# Reading the Interface of a Nanobody Designed Against a Baseplate Protein

The target is a baseplate protein from Nitrososphaerota.

Target sequence: MIRIDALMEGEPDVPPSTKLYEFKDEDEAIFRNVIEMVKDKLSRNLKLNTHEALLVFCAYIVSEIRSGKSESQIIDNSSKILTRDNVLFGVPETLRQITFNITVDNLPKKIIRFIEPVPTANYIMVDPRAIRVTNCEKQS

Starting nanobody, numbered sequentially along the chain: QLQLVESGGGLVQAGGSLRLSCTASGSVNSAGWFRQGPGKEREFVAVIRWSAGKLYYVDSVKGRFTISRDNAKNTLYLQMNSLKSEDTAVYYCAAVSSEDLFKIYWGKGTRVTVSS

Folding the sequences together gives this model.
């Protein structure tokens, strides 16, 4: 079983909010169907609300944990899952930071933080020789 | 607060048929049937995405079981044909509400016994 308590922190004066995601292997089929609904919205260029976007990040975490990825690998790729065009106006600002408290079976709890996982317009990356756009092309 | 009320379980001979029903008290995004056989873990049987009608079955029931829904009655069905002794289990209705995509609601289960 994978249990994820997600704490969403947006603008400084907005109270944080939480959602609980419990994933059991026997429940996979019903959540897969929900995730497929969200993926279908993306393939049709429909935009996700805050909770749909959070569900995508929770599903990503579950998939990567099951694939044996490290916490650092999960974090490093977190900004490559959704773009501003995938979400409704204001969603990137409601998800500026997401803190995930993750429990796998009876193992000790782990904490993973995504920082601006939906990149915002204030990313000012003025590198004379490089733009963040090349990061995806460097991968193998 | 989605409530699920199941019916239709019972005793049936191998090769026979049963129809399970599950009525939901509110809006459903995804719904399905799960089962737990004696000494086994709960397993997925069939799921349907309510609005699009997309279906998925476990391989062992393909061609024998049909999941469907009735929007007017807000009811999920499982038609079980060509029943085998291996289909003996407690069958659970499960649904994800349209109002909270993070929460699964479960029925109490209905027992299906397939005698040889």
């Amino acid at each position: 079983m994978i249990r994820i308590d997600a704490l969403m922190e947006g603008e400084p004066d907005v109270p944080p909010s939480t959602k609980l995601y419990e994933f059991k292997d026997e429940d996979e089929a019903i959540f897969r169907n929900v995730i497929e609904m969200v993926k279908d919205k993306l393939s049709r260029n429909l935009k996700l609300n805050t909770h749909e976007a959070l569900l995508v990040f929770c599903a990503y975490i579950v998939s990567e944990i099951r694939s044996g990825k490290s916490e650092s690998q999960i974090i490093d790729n977190s900004s490559k899952i959704l773009t501003r065009d995938n979400v409704l106006f204001g969603v990137p600002e409601t998800l500026r930071q997401i803190t995930f408290n993750i429990t796998v079976d009876n193992l000790p709890k782990k904490i993973i933080r995504f920082i601006e996982p939906v990149p915002t317009a204030n990313y000012i990356m003025v590198d004379p020789r490089a733009i963040r756009v090349t990061n995806c092309e460097k991968q193998s | 607060q989605l409530q699920l009320v199941e019916s239709g379980g019972g005793l049936v001979q191998a090769g026979g048929s049963l129809r399970l029903s599950c009525t939901a008290s509110g809006s459903v995004n995804s719904a399905g049937w799960f089962r737990q056989g004696p000494g086994k873990e709960r397993e997925f049987v069939a799921v349907i995405r309510w609005s699009a009608g997309k279906l998925y079955y476990v391989d062992s029931v393909k061609g024998r079981f049909t999941i469907s829904r009735d929007n007017a009655k807000n009811t999920l069905y499982l038609q079980m044909n060509s029943l085998k002794s291996e289909d003996t289990a407690v069958y659970y209705c499960a649904a994800v509400s349209s109002e909270d995509l993070f929460k699964i609601y479960w029925g109490k289960g209905t027992r299906v016994t397939v005698s040889s």

The structures and binding effects described here all come from computational prediction, and none has been measured.

## The CDR3 aromatic and the framework face

Does F102M make this binder stickier to the target? No, it is predicted to be far less sticky. The binder's F102, in the CDR3 loop, nestles between the target's strand residues K19 and Y21 and its helix residues H51, L54 and L55. With methionine there, the mutant cannot be placed reliably on the target. Methionine is also hydrophobic, so the site probably depends on the broad, rigid shape of the ring.

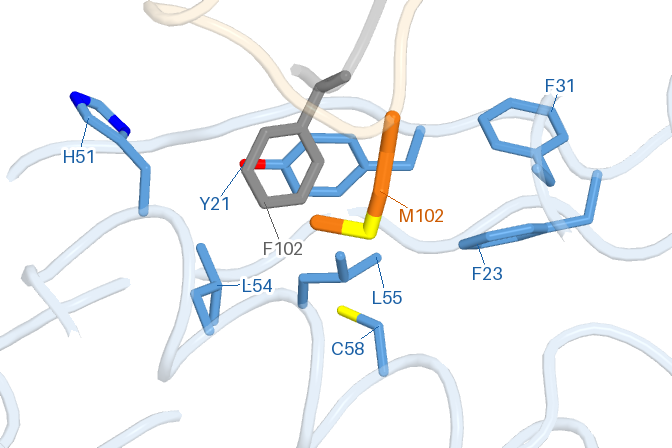
F102M is shown with the old side chain in gray, the new one in orange, and target residues including Y21, H51, L54 and L55 in blue. The close-ups each come from a single predicted structure, whose polar contacts are dashed; the text counts only contacts that most of the models share.

Does V47W improve the binder's affinity for the target? No, predicted affinity drops sharply. The binder's V47 lies just before CDR2 and rests against A29 and I30 on a target helix. The tryptophan mutant yields no trustworthy complex, plausibly because its large ring system cannot fit where a compact valine meets the helix.

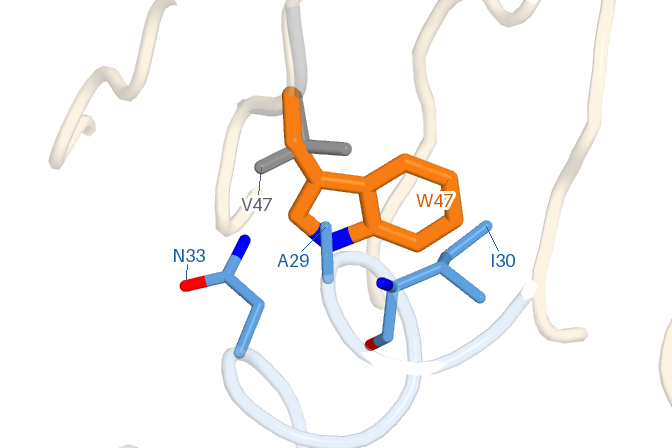
V47W is laid onto the earlier design's pose beside target A29, I30 and N33.

## CDR1 and CDR3 around the target helix

For binding to the target, is the S30V mutant an upgrade or a downgrade? A predicted upgrade. In CDR1, the binder's S30 forms hydrogen bonds with target N33 and the backbone of target I30. Valine trades these for close packing against target N33, V34 and M37, which suggests that covering this partly hydrophobic stretch is worth more than the serine's bonds.

Nearby, binder V47 shifts from target A29 and I30 to N33. Binder R49 gains a hydrogen bond to target N33 and now leans against target E36 instead of bonding to its backbone. S30V is carried forward into the parent sequence, the best design so far, against which each new mutant is judged.

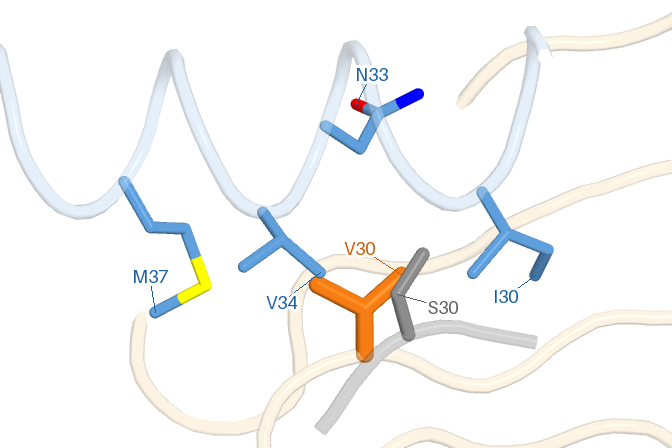
S30V is shown with target I30, N33, V34 and M37.

Does I104L make the binder stickier? No, it is computed to be less sticky than the parent sequence. The binder's I104, late in CDR3, sits against target D27, I30 and F31. Leucine touches the same residues, and binder V30 even picks up a contact with target I30. The contacts do not explain the decline, and the parent sequence is unchanged.

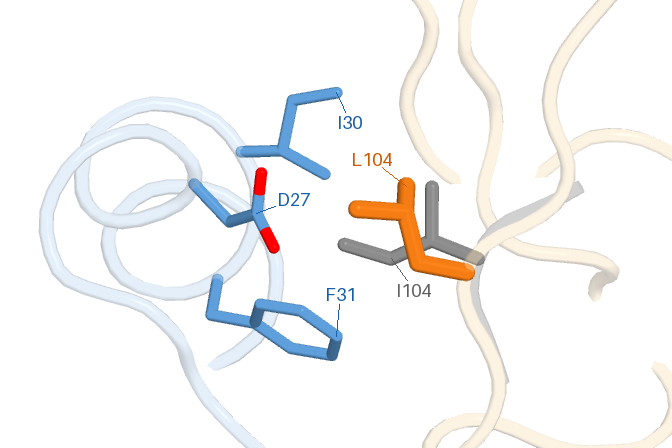
I104L is shown with target D27, I30 and F31.

Does S98L improve affinity for the target? No, modelled affinity drops. At this CDR3 position, neither serine nor leucine keeps a lasting hold on the target, so the contacts offer no explanation. One possibility is that a larger, greasier side chain alters the loop's preferred shape.

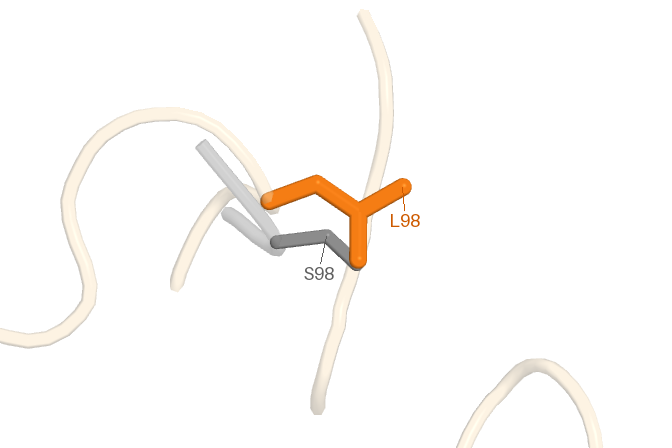
S98L is shown with no target residue near enough to be drawn.

## Charged contacts in CDR2 and CDR3

Is the R49G mutant an upgrade or a downgrade for binding? A large predicted downgrade. The binder's R49, in CDR2, hydrogen-bonds to target N33, lies along target N33, E36 and M37, and forms a salt bridge with target D40. Glycine has no side chain to supply any of this, and no convincing bound arrangement emerges. Extra backbone flexibility may add to the cost.

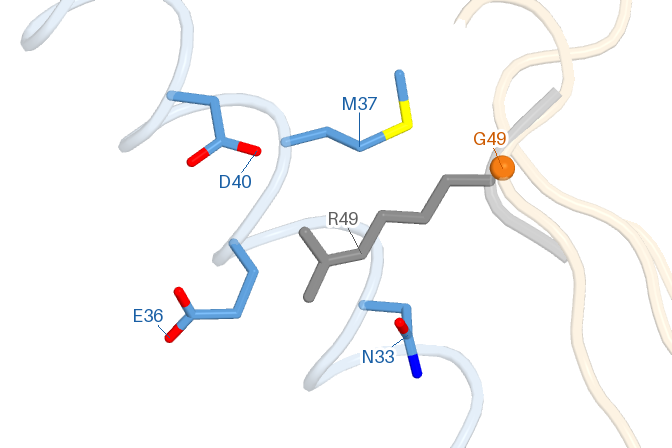
R49G is laid onto the earlier design's pose beside target N33, E36, M37 and D40.

Does D100S make this binder stickier to the target? No, it is expected to be much less sticky. The binder's D100, in CDR3, forms a salt bridge with target K19, whereas the short, neutral serine finds no stable partner. Other contacts go too: binder F102 leaves target K19, binder L101 leaves target L55, and binder R49 loses its salt bridge with target D40. The charge pair thus seems to help hold the neighboring hydrophobic residues in place.

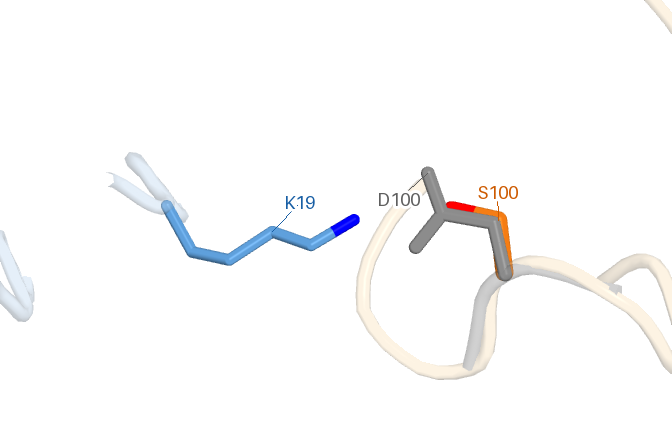
D100S is shown with target K19.

## The hydrophobic face of the target helix

Does I104N improve the binder's affinity? No, computed affinity falls steeply. Isoleucine at this binder position meets target D27, I30 and F31, but with asparagine the binder's placement becomes uncertain. The side chains are similar in size, so the likely problem is polarity: an amide needs hydrogen-bond partners that the side chains of target I30 and F31 cannot offer.

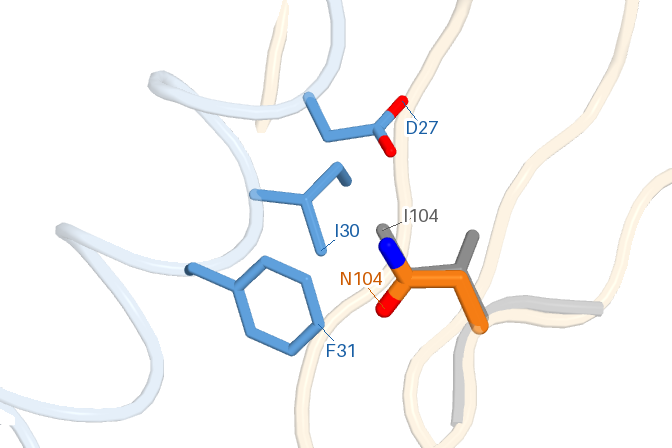
I104N is laid onto the earlier design's pose beside target D27, I30 and F31.

For binding to the target, is V30M an upgrade or a downgrade? A severe downgrade, by prediction. The binder's V30 fits against target N33, V34 and M37, and the methionine mutant has no dependable binding mode. Taken with the serine comparison, this suggests that the position suits a hydrophobic side chain only if it is compact.

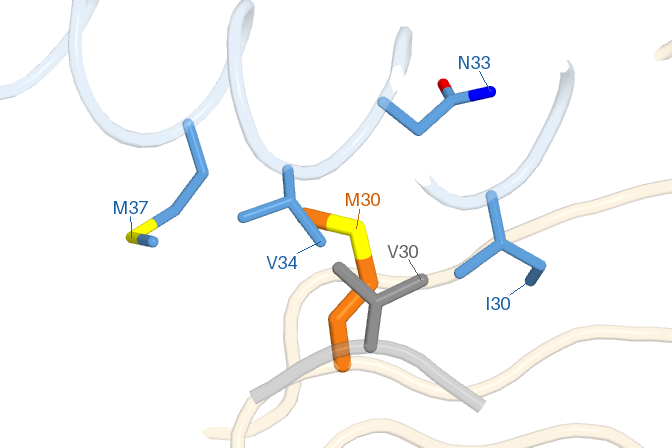
V30M is shown with target I30, N33, V34 and M37.

Does A94M make the binder stickier? No, it is modelled as far less sticky. The binder's A94, at the base of CDR3, only grazes target I30. A longer side chain could in principle extend that contact, yet methionine leaves the complex poorly defined. There may simply be no room for it, since a light contact need not mean an empty cavity.

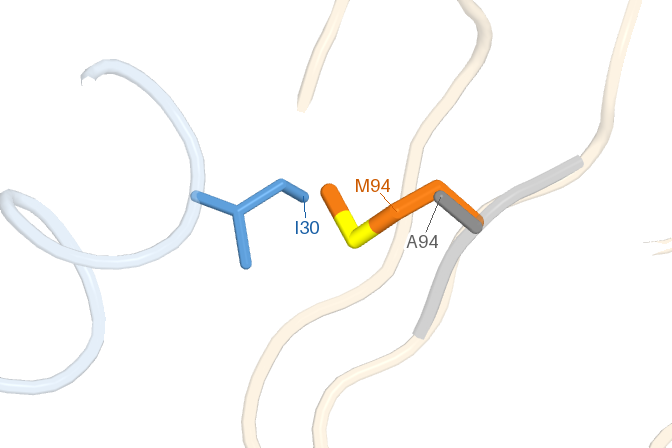
A94M is laid onto the earlier design's pose beside target I30.

## The strand-and-helix pocket and the CDR2 contact

Does F102N improve affinity for the target? No, predicted affinity drops a long way. The edit removes the binder's ring from among target K19, Y21, H51, L54 and L55, and no reliable complex results. Asparagine is smaller and polar, so it presumably neither fills the space nor suits the leucines lining it.

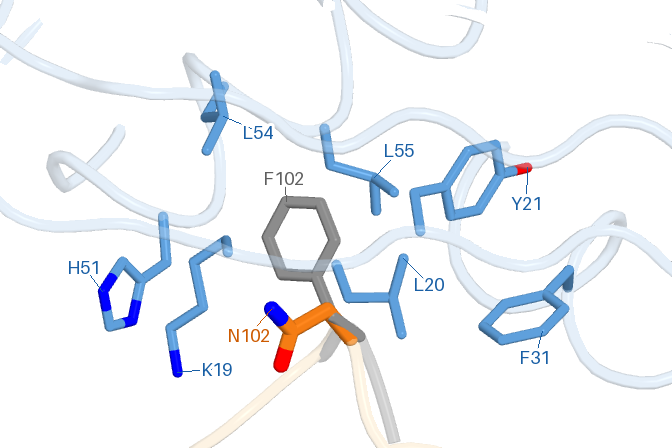
F102N is laid onto the earlier design's pose among target residues including K19, Y21, H51, L54 and L55.

Is the F102I mutant an upgrade or a downgrade for binding? A large computed downgrade. Isoleucine keeps the position hydrophobic, but no credible fit replaces the one phenylalanine makes between the target's Y21 strand and L55 helix. With methionine, asparagine and isoleucine all faring badly, the best inference is that this pocket needs the size and flatness of an aromatic ring.

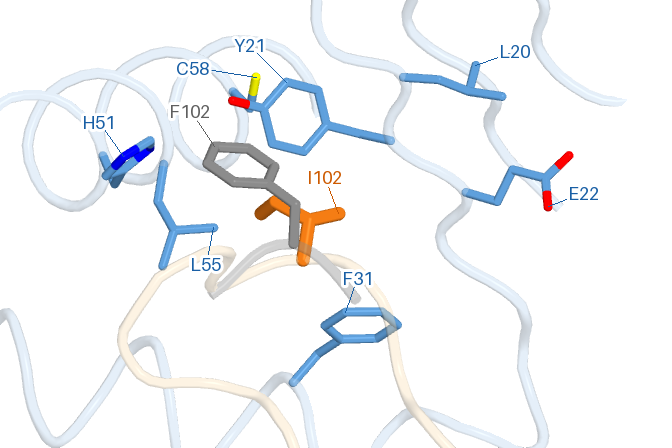
F102I is shown among target residues including Y21, F31, H51 and L55.

Does R49L make this binder stickier to the target? No, the prediction is that it is far less sticky. Leucine could in principle mimic the way the binder's arginine lies along target M37, but it cannot hydrogen-bond to target N33 or pair with target D40. As with glycine, the mutant's position on the target is unresolved. Arginine's reach and charged tip appear to matter beyond mere bulk.

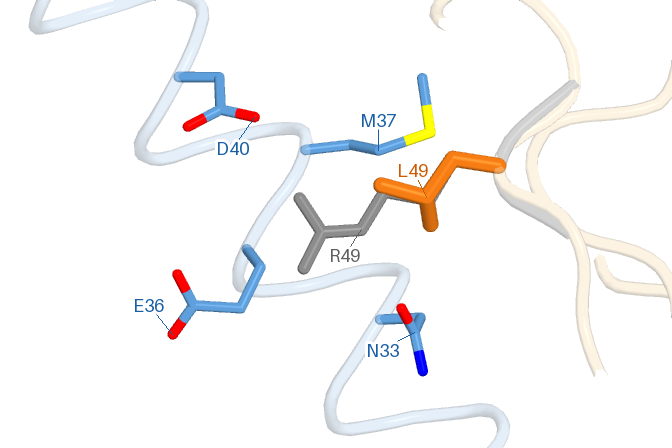
R49L is laid onto the earlier design's pose beside target N33, E36, M37 and D40.

## Loop contacts from target D27 to M37

Does N29A improve the binder's affinity for the target? Yes, predicted affinity improves greatly. The binder's N29, in CDR1, only brushes target V34 and M37, whereas alanine settles against M37. Binder L101 also gains a contact with target M37 while losing one with target E52. Removing a polar amide probably lets these hydrophobic surfaces close together.

The gain comes even though binder E41 now lies near target E26, a like charge. N29A joins S30V in the parent sequence.

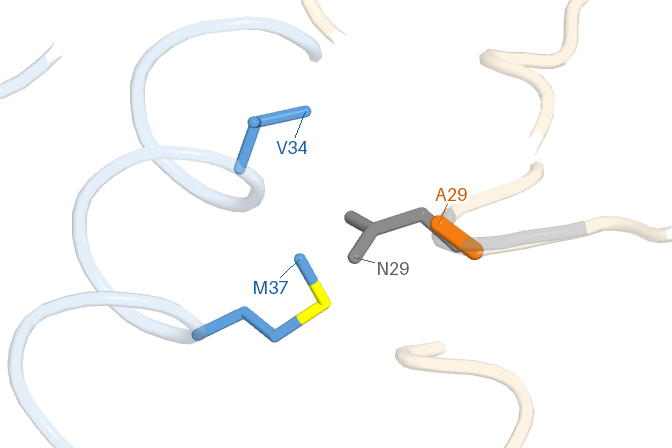
N29A is shown with target V34 and M37.

With N29A in place, is I104L an upgrade or a downgrade for binding? A modelled upgrade. In this parent sequence, the binder's I104 touches target I30 and F31 but no longer D27. Leucine keeps the hydrophobic contacts and reaches D27 as well, and the edit is carried forward.

The same edit fared worse before N29A, so its value depends on the rest of the binder. A subtle change in how the nanobody sits on the helix may now favor leucine's branching.

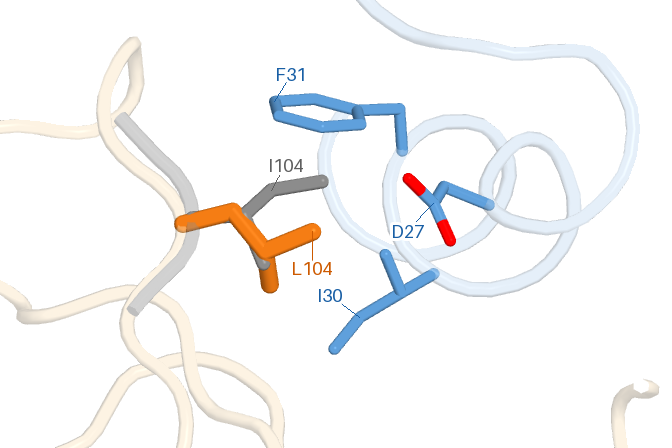
I104L is shown beside target D27, I30 and F31.

With N29A and I104L both present, does V30M make the binder stickier? No, it is again predicted to be far less sticky. The binder's V30 now contacts target I30, N33 and V34. This time the mutant can be placed, but methionine retains only target N33 and V34. Binder R49 also loses its hydrogen bond to target N33, and binder L104 parts from target F31. The longer side chain seems to disturb the fit along the helix, and valine stays.

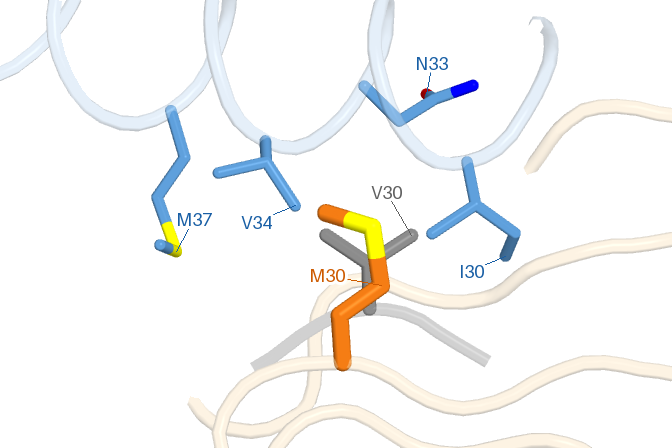
V30M is shown beside target I30, N33, V34 and M37.

## The whole interface

The best design overall carries N29A, S30V and I104L. It is predicted to bind far better than the starting nanobody, and its interface is modelled with confidence.

Final sequence: QLQLVESGGGLVQAGGSLRLSCTASGSVAVAGWFRQGPGKEREFVAVIRWSAGKLYYVDSVKGRFTISRDNAKNTLYLQMNSLKSEDTAVYYCAAVSSEDLFKLYWGKGTRVTVSS

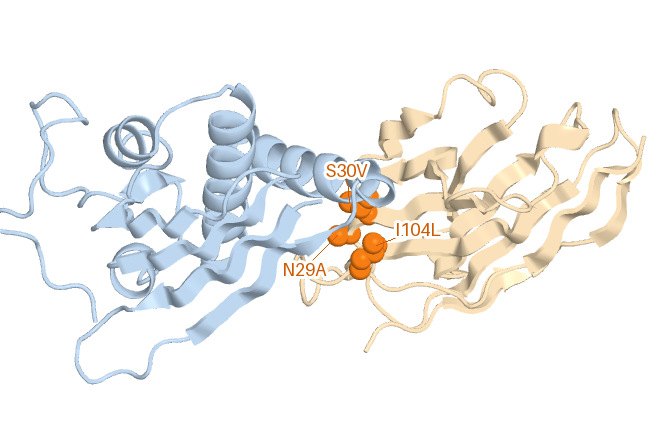
The final complex is shown with the target in pale blue, the binder in pale orange, and the side chains that differ from the start as orange spheres.

Along the target helix bearing I30, F31, V34 and M37, the predictions favor closely fitting nonpolar side chains. On the binder, that means alanine at 29, valine at 30 and a branched hydrophobic residue at 104, where leucine is preferred only once A29 is present. Binder F34, F44, V47, V96 and L101 also line this helix.

In the pocket around target Y21, H51, L54 and L55, the predictions favor the binder's aromatic F102 over every replacement tried, with an acidic D100 nearby to pair with target K19. They also favor the long, polar R49 on the binder. In the final model it hydrogen-bonds to target N33 and lies along E36 and M37, although its earlier salt bridge with target D40 is absent.

The predictions weigh against extra bulk at binder positions 30, 47 and 94, a polar amide at 29, 102 or 104, and leucine at 98, where it finds no partner on the target. They likewise disfavor giving up the ring at 102 or the charged side chains at 49 and 100. Against this target, added hydrophobicity is expected to help only where the shape also fits.